# Swapping side chains in an antibody against a (p)ppGpp synthase/HD superfamily hydrolase

The surface covered by this antibody Fv was a patch of helices and loops, rich in charged and polar residues, on a (p)ppGpp synthase/HD superfamily hydrolase from Hyphomicrobiales.

Target sequence: MTMLRDAITMAALAHDGQTDKIGAPYIFHPLRVASTFSDEMLQVIAVLHDVVEDTDTALSDIDARFPQAVVNAVEALTRRSEESYKKFIDRVALNPNARLVKIADIRDNLRPGRTPSSAV

Starting Fv: VH: QVQLQESGPGLVKPSETLSLTCAVSGHSISEGYKYGWIRQPPGRGLEWIGSIRVGGSISTNPSLKSRATISVDTSKNQFSLKLNSVTAADTAVYYCARKDYTTKQFAYWGQGTLVTVSS VL: DIQLTQSPSFLSASVGDRVTIICRASQGAGNSAAWYQQKPGKAPKLLIYATSNLLSGVPSRFSGSGSGTEFTLTISSLQPEDFATYYCQQRRGAFITFGQGTKVEIK

Computed backbone of the complex, before any changes:
């Protein structure tokens, strides 16, 4: 409970002002992904999964507040320089927690009702 | 080898929509890199317009958020900027750019394209 | 929202001079400061990231330092190819801000 609260607080502050492709607050995406899990560790990882990728949050900020298992999973979910998407996905698959979160992440990204169009 | 190339009209009339496209080569835009638009009025400094990651977040400069839309077309390996209701103040060189994951900064830039807003 | 002010806006210097450019932020931004070099008609080029880390291929005469709200770019011995405009950049959360630029001209 306290760990999930801390994760939600960090993610909400980090993602402030970001949107998804339909203009909704971006924080709703990691929250929806987290809500698909009942396990607190997976919920925490899901909430934090994009903070390094999409914000100025460093892995060291996560390491200061969260267990090594969370740090390792968020690191696995963060793309590396010069890493092809295939190599990235293969690397994610090697971390059991990251793999489960990534599957839920992809599923959320494919939700019906979105338009891929850039129409104004 | 990463290359980015801006394209679009060089002249746009006031009140109309500025539309630019950045063609990405050397990799697939679906690989999840973060891309952005930065502009520079003639003789002036750089202004970040916004950033996008395919499958992720979009961030837009708060001063432009009501007018600017950034989007991706993965089938064409392109991302785009639309800026509505332009005025002469929107005259600038427009750059597209890609971030490097290690530095978390825009390390790959297009050559820039001048867009003039004039009657 | 972070506002960045560079000092000086213009600088006239000779080859061999030590050059110091200061970037002040309206609020702290951790170690996210970056510096770009831009020559006329060219796109900006990243020099320094995370306050003090030189990008591969950047000459060692360039250095960055700072913390909190004040960050510095130093060129220890100015070379002919260093006459350019320099921009600091900070990131807070999702938002990116550039300083107004410092033009370094030959004296």
């Amino acid at each position: 409970m306290t760990m999930l609260r801390d994760a939600i607080t960090m993610a909400a502050l980090a993602h402030d002002g970001q949107t998804d492709k339909i203009g909704a607050p971006y924080i709703f995406h990691p929250l929806r992904v987290a809500s698909t899990f009942s396990d607190e560790m997976l919920q925490v990882i899901a909430v934090l999964h994009d903070v390094v990728e999409d914000t100025d949050t460093a892995l060291s900020d996560i390491d200061a507040r969260f267990p090594q298992a969370v740090v390792n999973a968020v690191e696995a979910l963060t793309r590396r320089s010069e890493e092809s998407y295939k190599k990235f996905i293969d690397r994610v698959a090697l971390n059991p927690n990251a793999r489960l979160v990534k599957i839920a992440d992809i599923r959320d990204n494919l939700r019906p009702g979105r338009t891929p169009s850039s129409a104004v | 080898q990463v290359q980015l190339q801006e394209s679009g009209p060089g002249l746009v009339k006031p009140s109309e929509t500025l539309s630019l496209t950045c063609a990405v080569s050397g990799h697939s835009i679906s690989e999840g890199y973060k891309y952005g638009w930065i502009r520079q009025p003639p003789g002036r400094g750089l202004e970040w317009i916004g950033s996008i990651r395919v499958g992720g977040s979009i961030s837009t400069n708060p001063s432009l958020k009501s007018r600017a839309t950034i989007s991706v077309d993965t089938s064409k390996n392109q991302f785009s900027l639309k800026l509505n209701s332009v005025t002469a103040a929107d005259t600038a060189v427009y750059y597209c750019a890609r971030k490097d994951y290690t530095t978390k900064q825009f390390a790959y830039w297009g050559q820039g394209t001048l867009v003039t807003v004039s009657s | 929202d972070i506002q960045l002010t560079q000092s000086p806006s213009f600088l006239s210097a000779s080859v061999g001079d030590r050059v110091t450019i200061i970037c002040r932020a309206s609020q702290g931004a951790g170690n996210s400061a970056a510096w770009y070099q831009q020559k006329p008609g060219k796109a900006p080029k990243l020099l320094i990231y995370a306050t003090s880390n030189l990008l591969s291929g950047v000459p060692s005469r360039f250095s960055g330092s700072g913390s909190g709200t004040e960050f510095t770019l130093t060129i220890s011995s100015l070379q002919p190819e260093d006459f350019a405009t320099y921009y600091c950049q900070q990131r807070r959360g999702a938002f990116i801000t550039f300083g107004q630029g410092t033009k370094v001209e030959i004296k």

All structures, and all judgments of whether binding rose, fell or held, were computed rather than measured. HC and LC mark the antibody's heavy and light chains, and residues without a prefix belong to the target. Numbering is sequential along each chain.

## Step 1: HC E31L, HC G32W and HC K104D

HC E31 formed a salt bridge with R79 and lay against Y85, HC G32 grazed E53 and R79, and HC K104 hydrogen-bonded to the backbone of V52 and T57. The variant's predicted affinity decreased sharply. No reliable complex emerged to explain why, and the starting design was retained.

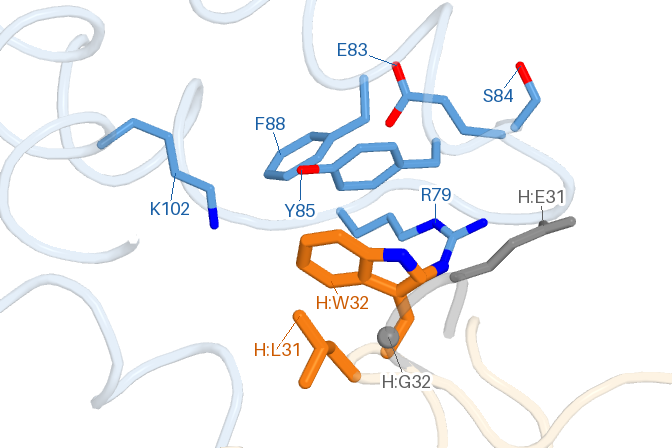
HC G32W and HC E31L near R79 and Y85, with old side chains gray, new ones orange and target residues blue. Throughout, dashed lines are the polar contacts of just the one model drawn; the text goes by what most predictions agree on, which may be fewer bonds.

## Step 2: HC E31D, HC G55Y and HC Y101R

HC E31 paired with R79, and the HC G55 backbone bonded to N109. HC Y101, in CDR-H3, bonded to E53 and rested on R79, R80 and S81. Modelled binding improved, and all three swaps were kept.

The antibody shifted. HC R101 formed a salt bridge with E53, although close to the positive R79, while HC D31 kept only a backbone bond to R79 and HC Y55 brushed Y26. No swap could be credited alone.

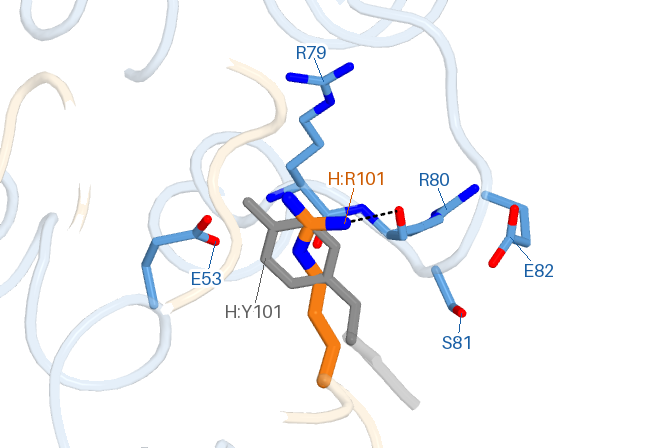
HC Y101R beside E53, R79, R80 and S81.

## Step 3: HC Y33N and HC K34T

In CDR-H1, HC Y33 bonded to the E82 backbone and HC K34 formed a salt bridge with D54. After these swaps, predicted affinity was level with the best design so far, which stayed unchanged. Neither new residue made steady contact, suggesting that the lost interactions were dispensable here.

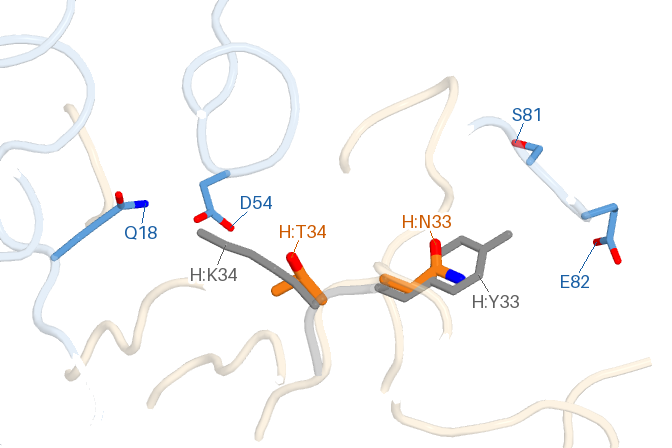
HC K34T and HC Y33N with D54 and E82.

## Step 4: HC S30V and HC K104R

HC S30 skimmed R79, while HC K104 bonded to the backbone of V52, T55 and T57. The computed verdict was no appreciable change, and neither swap was adopted. HC V30 stayed peripheral, and HC R104 kept the backbone bonds and extended them to D56. Either basic side chain could apparently donate hydrogen bonds to these carbonyls.

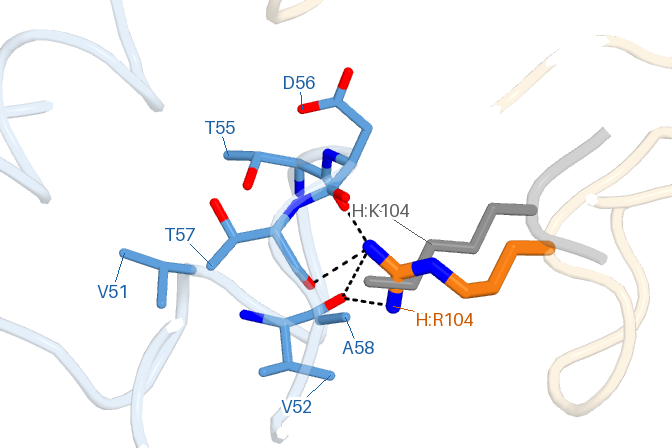
HC K104R beside V52, T55, D56 and T57.

## Step 5: LC R91L

LC R91, in CDR-L3, lay against D56 without forming a salt bridge. With leucine there, the modelled interaction was favoured, and the swap was carried forward. LC L91 still met D56, and hydrogen bonds appeared from the LC G93 backbone to D56 and from HC S59 to Q18. The smaller, neutral side chain may have let the loop settle more closely.

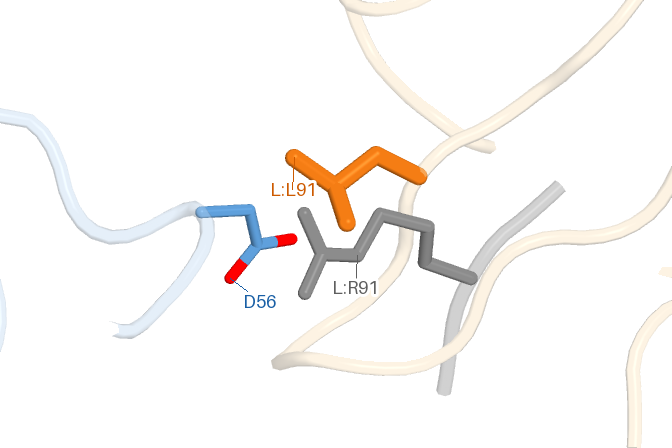
LC R91L next to D56.

## Step 6: HC G32D and HC V54T

HC G32 only grazed E53 and R79, and HC V54 had no steady partner. The pair increased predicted affinity and was kept. HC D32 made no lasting contact, but the backbones of HC R53 and HC T54 now bonded to K21, and HC I52 leaned against it. A better-seated CDR-H2 was a plausible cause, though either swap could have contributed.

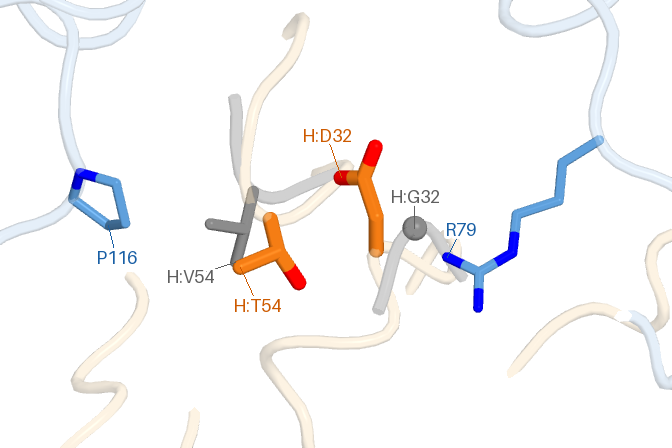
HC V54T and HC G32D with R79 and P116.

## Step 7: HC Y55P, LC L91K and LC R92K

HC Y55 lightly touched K21 and N109, while LC L91 rested on D56 and LC R92 just reached it. Modelled binding worsened greatly, and the swaps were discarded. LC K91 gained a salt bridge with D56, but the K21 contacts acquired in step 6 vanished. Proline, which restricts the backbone, may have distorted CDR-H2, and losing the leucine may have added to the cost.

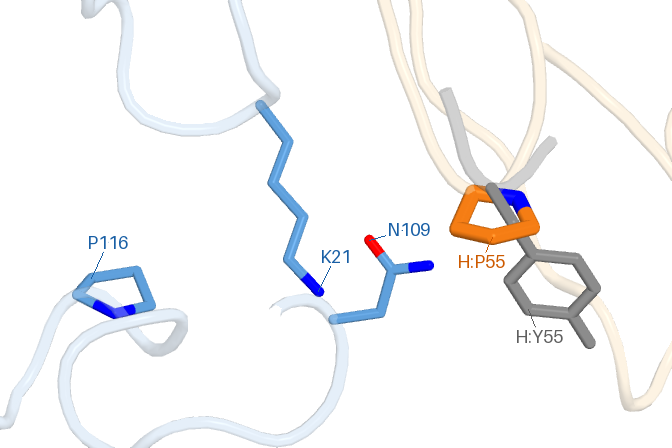
HC Y55P near K21, N109 and P116.

## Step 8: HC R101D and LC L91R

HC R101 lay along R79, R80 and S81, and LC L91 against D56. After the swaps, the antibody showed a predicted loss in affinity, so neither was kept. HC D101 sat near the negative E53, and LC R91 bonded to the T55 backbone. Charge repulsion and the reversal of step 5 were both likely contributors.

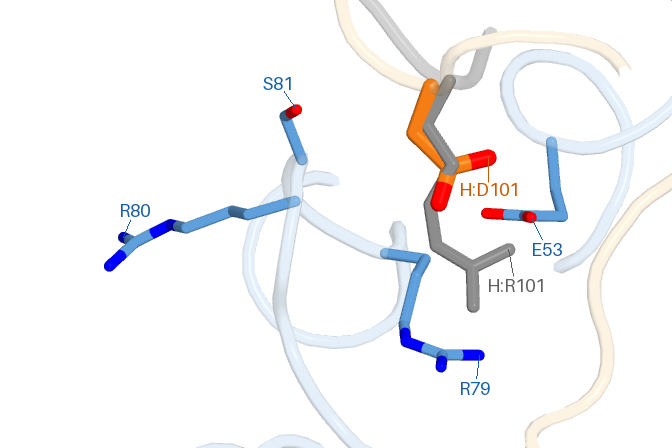
HC R101D beside E53, R79, R80 and S81.

## Step 9: HC R53A

HC R53, in CDR-H2, formed salt bridges with D50 and D54 and pressed against E53. With alanine, the computed verdict was impairment, and arginine stayed. HC A53 preserved only the backbone bond to K21, and nearby HC S57 and HC S59 lost bonds to D54 and Q18, respectively. This lone swap suggested that the acidic cluster preferred a long, positive partner.

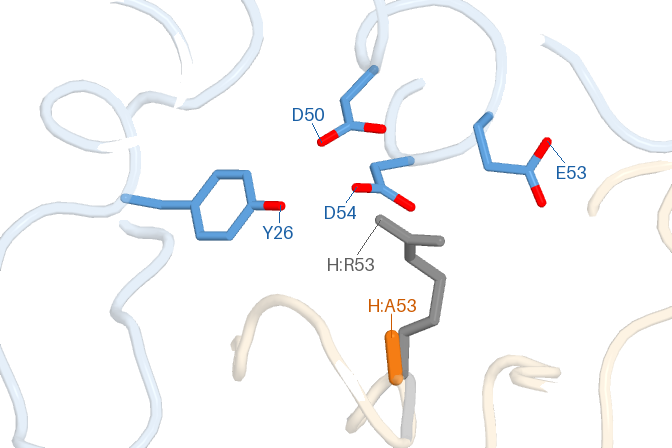
HC R53A with Y26, D50, E53 and D54.

## Step 10: HC T102Y and HC K104R

HC T102 brushed S81, and HC K104 held the backbone of V52, T55 and T57. The predicted interaction was essentially unaffected, and the pair was set aside. HC Y102 gained no contact from its ring, while arginine again appeared to stand in for lysine, making the same bonds.

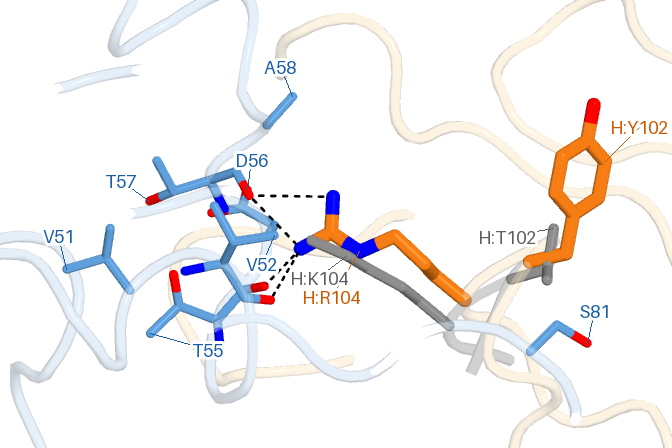
HC K104R and HC T102Y with V52, T55, T57 and S81.

## Step 11: HC R53P and HC T102V

HC R53 bridged D50 and D54 and bonded to K21, whereas HC T102 scarcely met S81. The variant's predicted affinity fell steeply, and it was dropped. HC V102 settled against S81, but HC P53 merely grazed K21, and HC G56 lost its bond to that residue. Proline probably disturbed the loop as well as removing the charge.

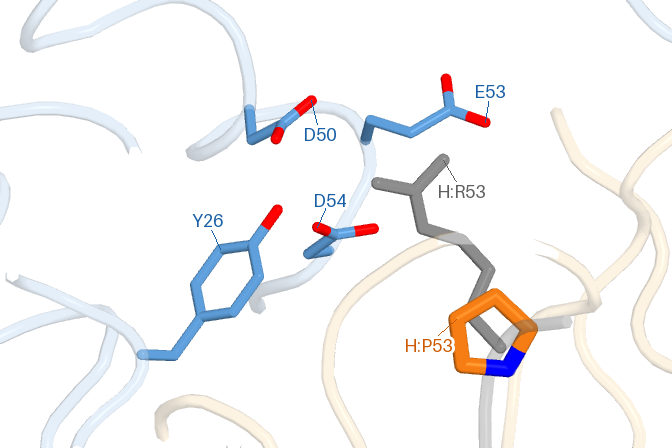
HC R53P with D50, E53 and D54.

## Step 12: HC S57H, LC A94L and LC F95H

HC S57 bonded to Q18 and D54, LC A94 touched Q18, and LC F95 covered G17. Computed binding worsened markedly, and the swaps were rejected. LC L94 reached H15 and T55 as well, but HC H57 lacked the Q18 bond and LC H95 hardly met G17. Crowding around Q18 or poorer cover of G17 may have outweighed the added packing.

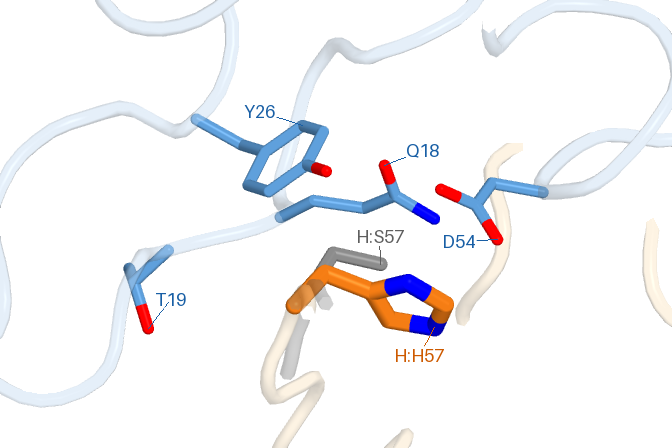
HC S57H among Q18, T19, Y26 and D54.

## Step 13: HC R101Y, HC T102D and HC Q105R

In CDR-H3, HC R101 lay against the like-charged R79, HC T102 skimmed S81, and HC Q105 had no steady contact. The antibody showed a predicted gain in affinity over the best design so far, and all three swaps were kept.

The restored HC Y101 bonded to R79 and packed against E53 and R80. HC D102 hydrogen-bonded with both the side chain and backbone of S81, while HC R105 found no partner. Relief of repulsion and the new bonds probably helped, but their shares could not be separated.

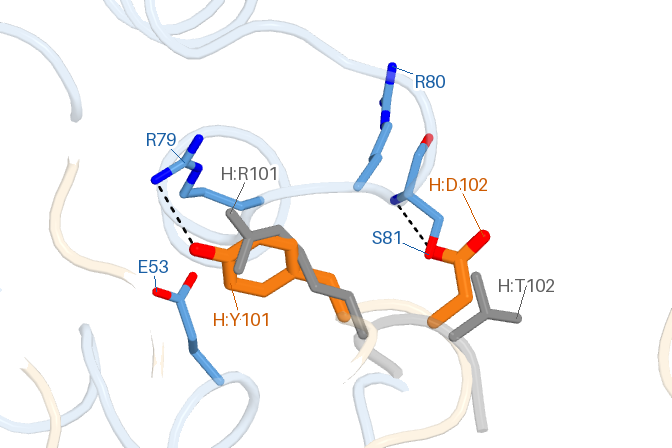
HC R101Y and HC T102D beside E53, R79, R80 and S81.

## Step 14: HC R53Y, HC Y101K and LC G93Y

HC R53 now paired with D50, E53 and D54, HC Y101 bonded to R79, and the LC G93 backbone held D56. The computed verdict was severe impairment, and nothing was kept. HC Y53 bonded to E53, HC K101 paired with E53 close to R79, and LC Y93 added packing on L13 and A14. These gains apparently could not replace arginine's salt bridges.

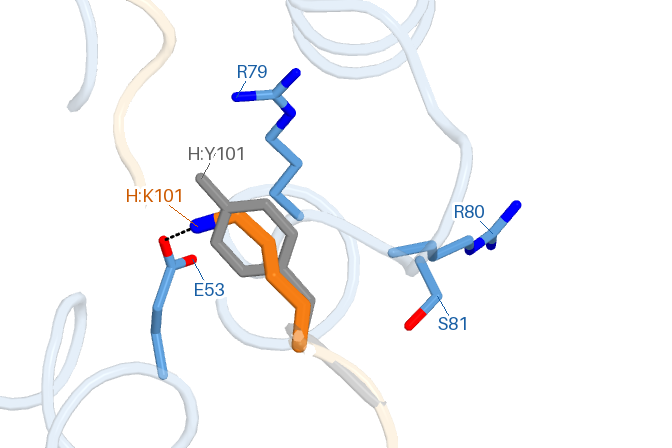
HC Y101K beside E53, R79 and R80.

## Step 15: HC R53I, HC S57Y and LC A94P

HC R53 engaged the acidic cluster, while HC S57 and LC A94 both touched Q18. The modelled interaction was strongly disfavoured, and the variant was discarded. It could not be placed on the target with confidence, so loss of the arginine was only a suspected cause.

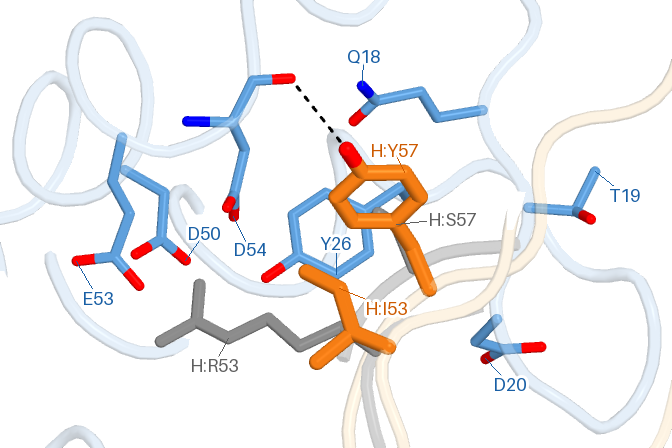
HC S57Y and HC R53I with Q18, Y26, D50 and D54.

## Step 16: LC S32T

LC S32, in CDR-L1, had no stable contact with the target. Predicted affinity was maintained with threonine, and the swap was not adopted. LC T32 only brushed D56, probably too lightly for its extra methyl group to matter.

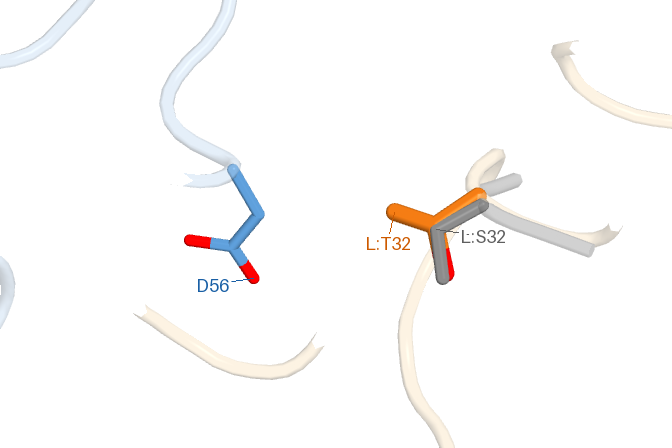
LC S32T near D56.

## Step 17: HC D32L and LC F95L

HC D32 grazed R79, and LC F95 lay over G17. Modelled binding worsened substantially, and both swaps were dropped. HC L32 reached Y85, but LC L95 lost G17, and HC I52, HC R53 and HC T54 let go of K21. Either the missing ring or a displaced CDR-H2 could have been responsible.

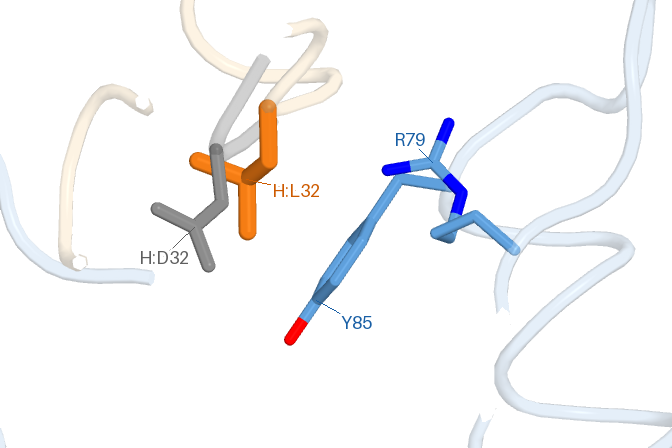
HC D32L near R79 and Y85.

## The resulting design

The overall best design came from step 13: VH: QVQLQESGPGLVKPSETLSLTCAVSGHSISDDYKYGWIRQPPGRGLEWIGSIRTYGSISTNPSLKSRATISVDTSKNQFSLKLNSVTAADTAVYYCARKDYDTKRFAYWGQGTLVTVSS VL: DIQLTQSPSFLSASVGDRVTIICRASQGAGNSAAWYQQKPGKAPKLLIYATSNLLSGVPSRFSGSGSGTEFTLTISSLQPEDFATYYCQQLRGAFITFGQGTKVEIK

It carried HC E31D, HC G32D, HC V54T, HC G55Y, HC T102D, HC Q105R and LC R91L. Its predicted binding was far better than at the start, and its interface was modelled with confidence. HC Y55 now rested on N109 and P116, and the HC framework reached P116 and S118.

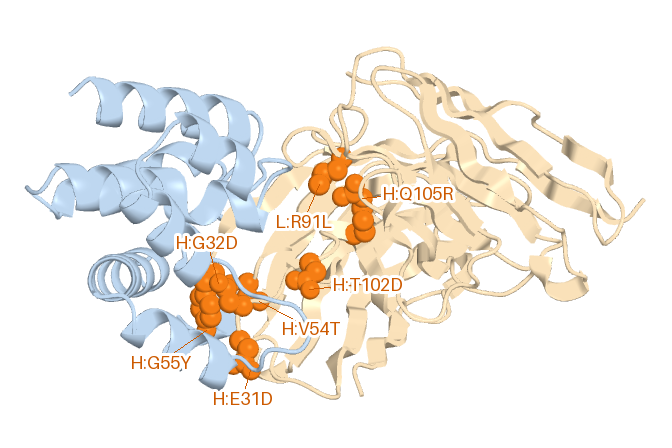
The final complex, with the target pale blue, the antibody pale orange and side chains that differ from the start as orange spheres.

## What the predictions favoured

The clearest preference was for arginine at HC 53, facing D50, E53 and D54. Every variant that replaced it fared worse, including alanine alone. Another lone swap favoured leucine over arginine at LC 91, even beside the acidic D56.

Grouped swaps gave less certain guidance. They favoured HC Y101 with HC D102 along the loop from R79 to S81, and a basic hydrogen-bond donor, lysine or arginine, at HC 104. They also pointed to small residues at HC 57 and LC 94 around Q18, phenylalanine at LC 95 over G17, and a CDR-H2 backbone seated against K21. The changes to avoid, by these predictions, were removing the charge at HC 53, putting proline in the contacting loops, crowding Q18 and giving up established polar contacts for extra packing.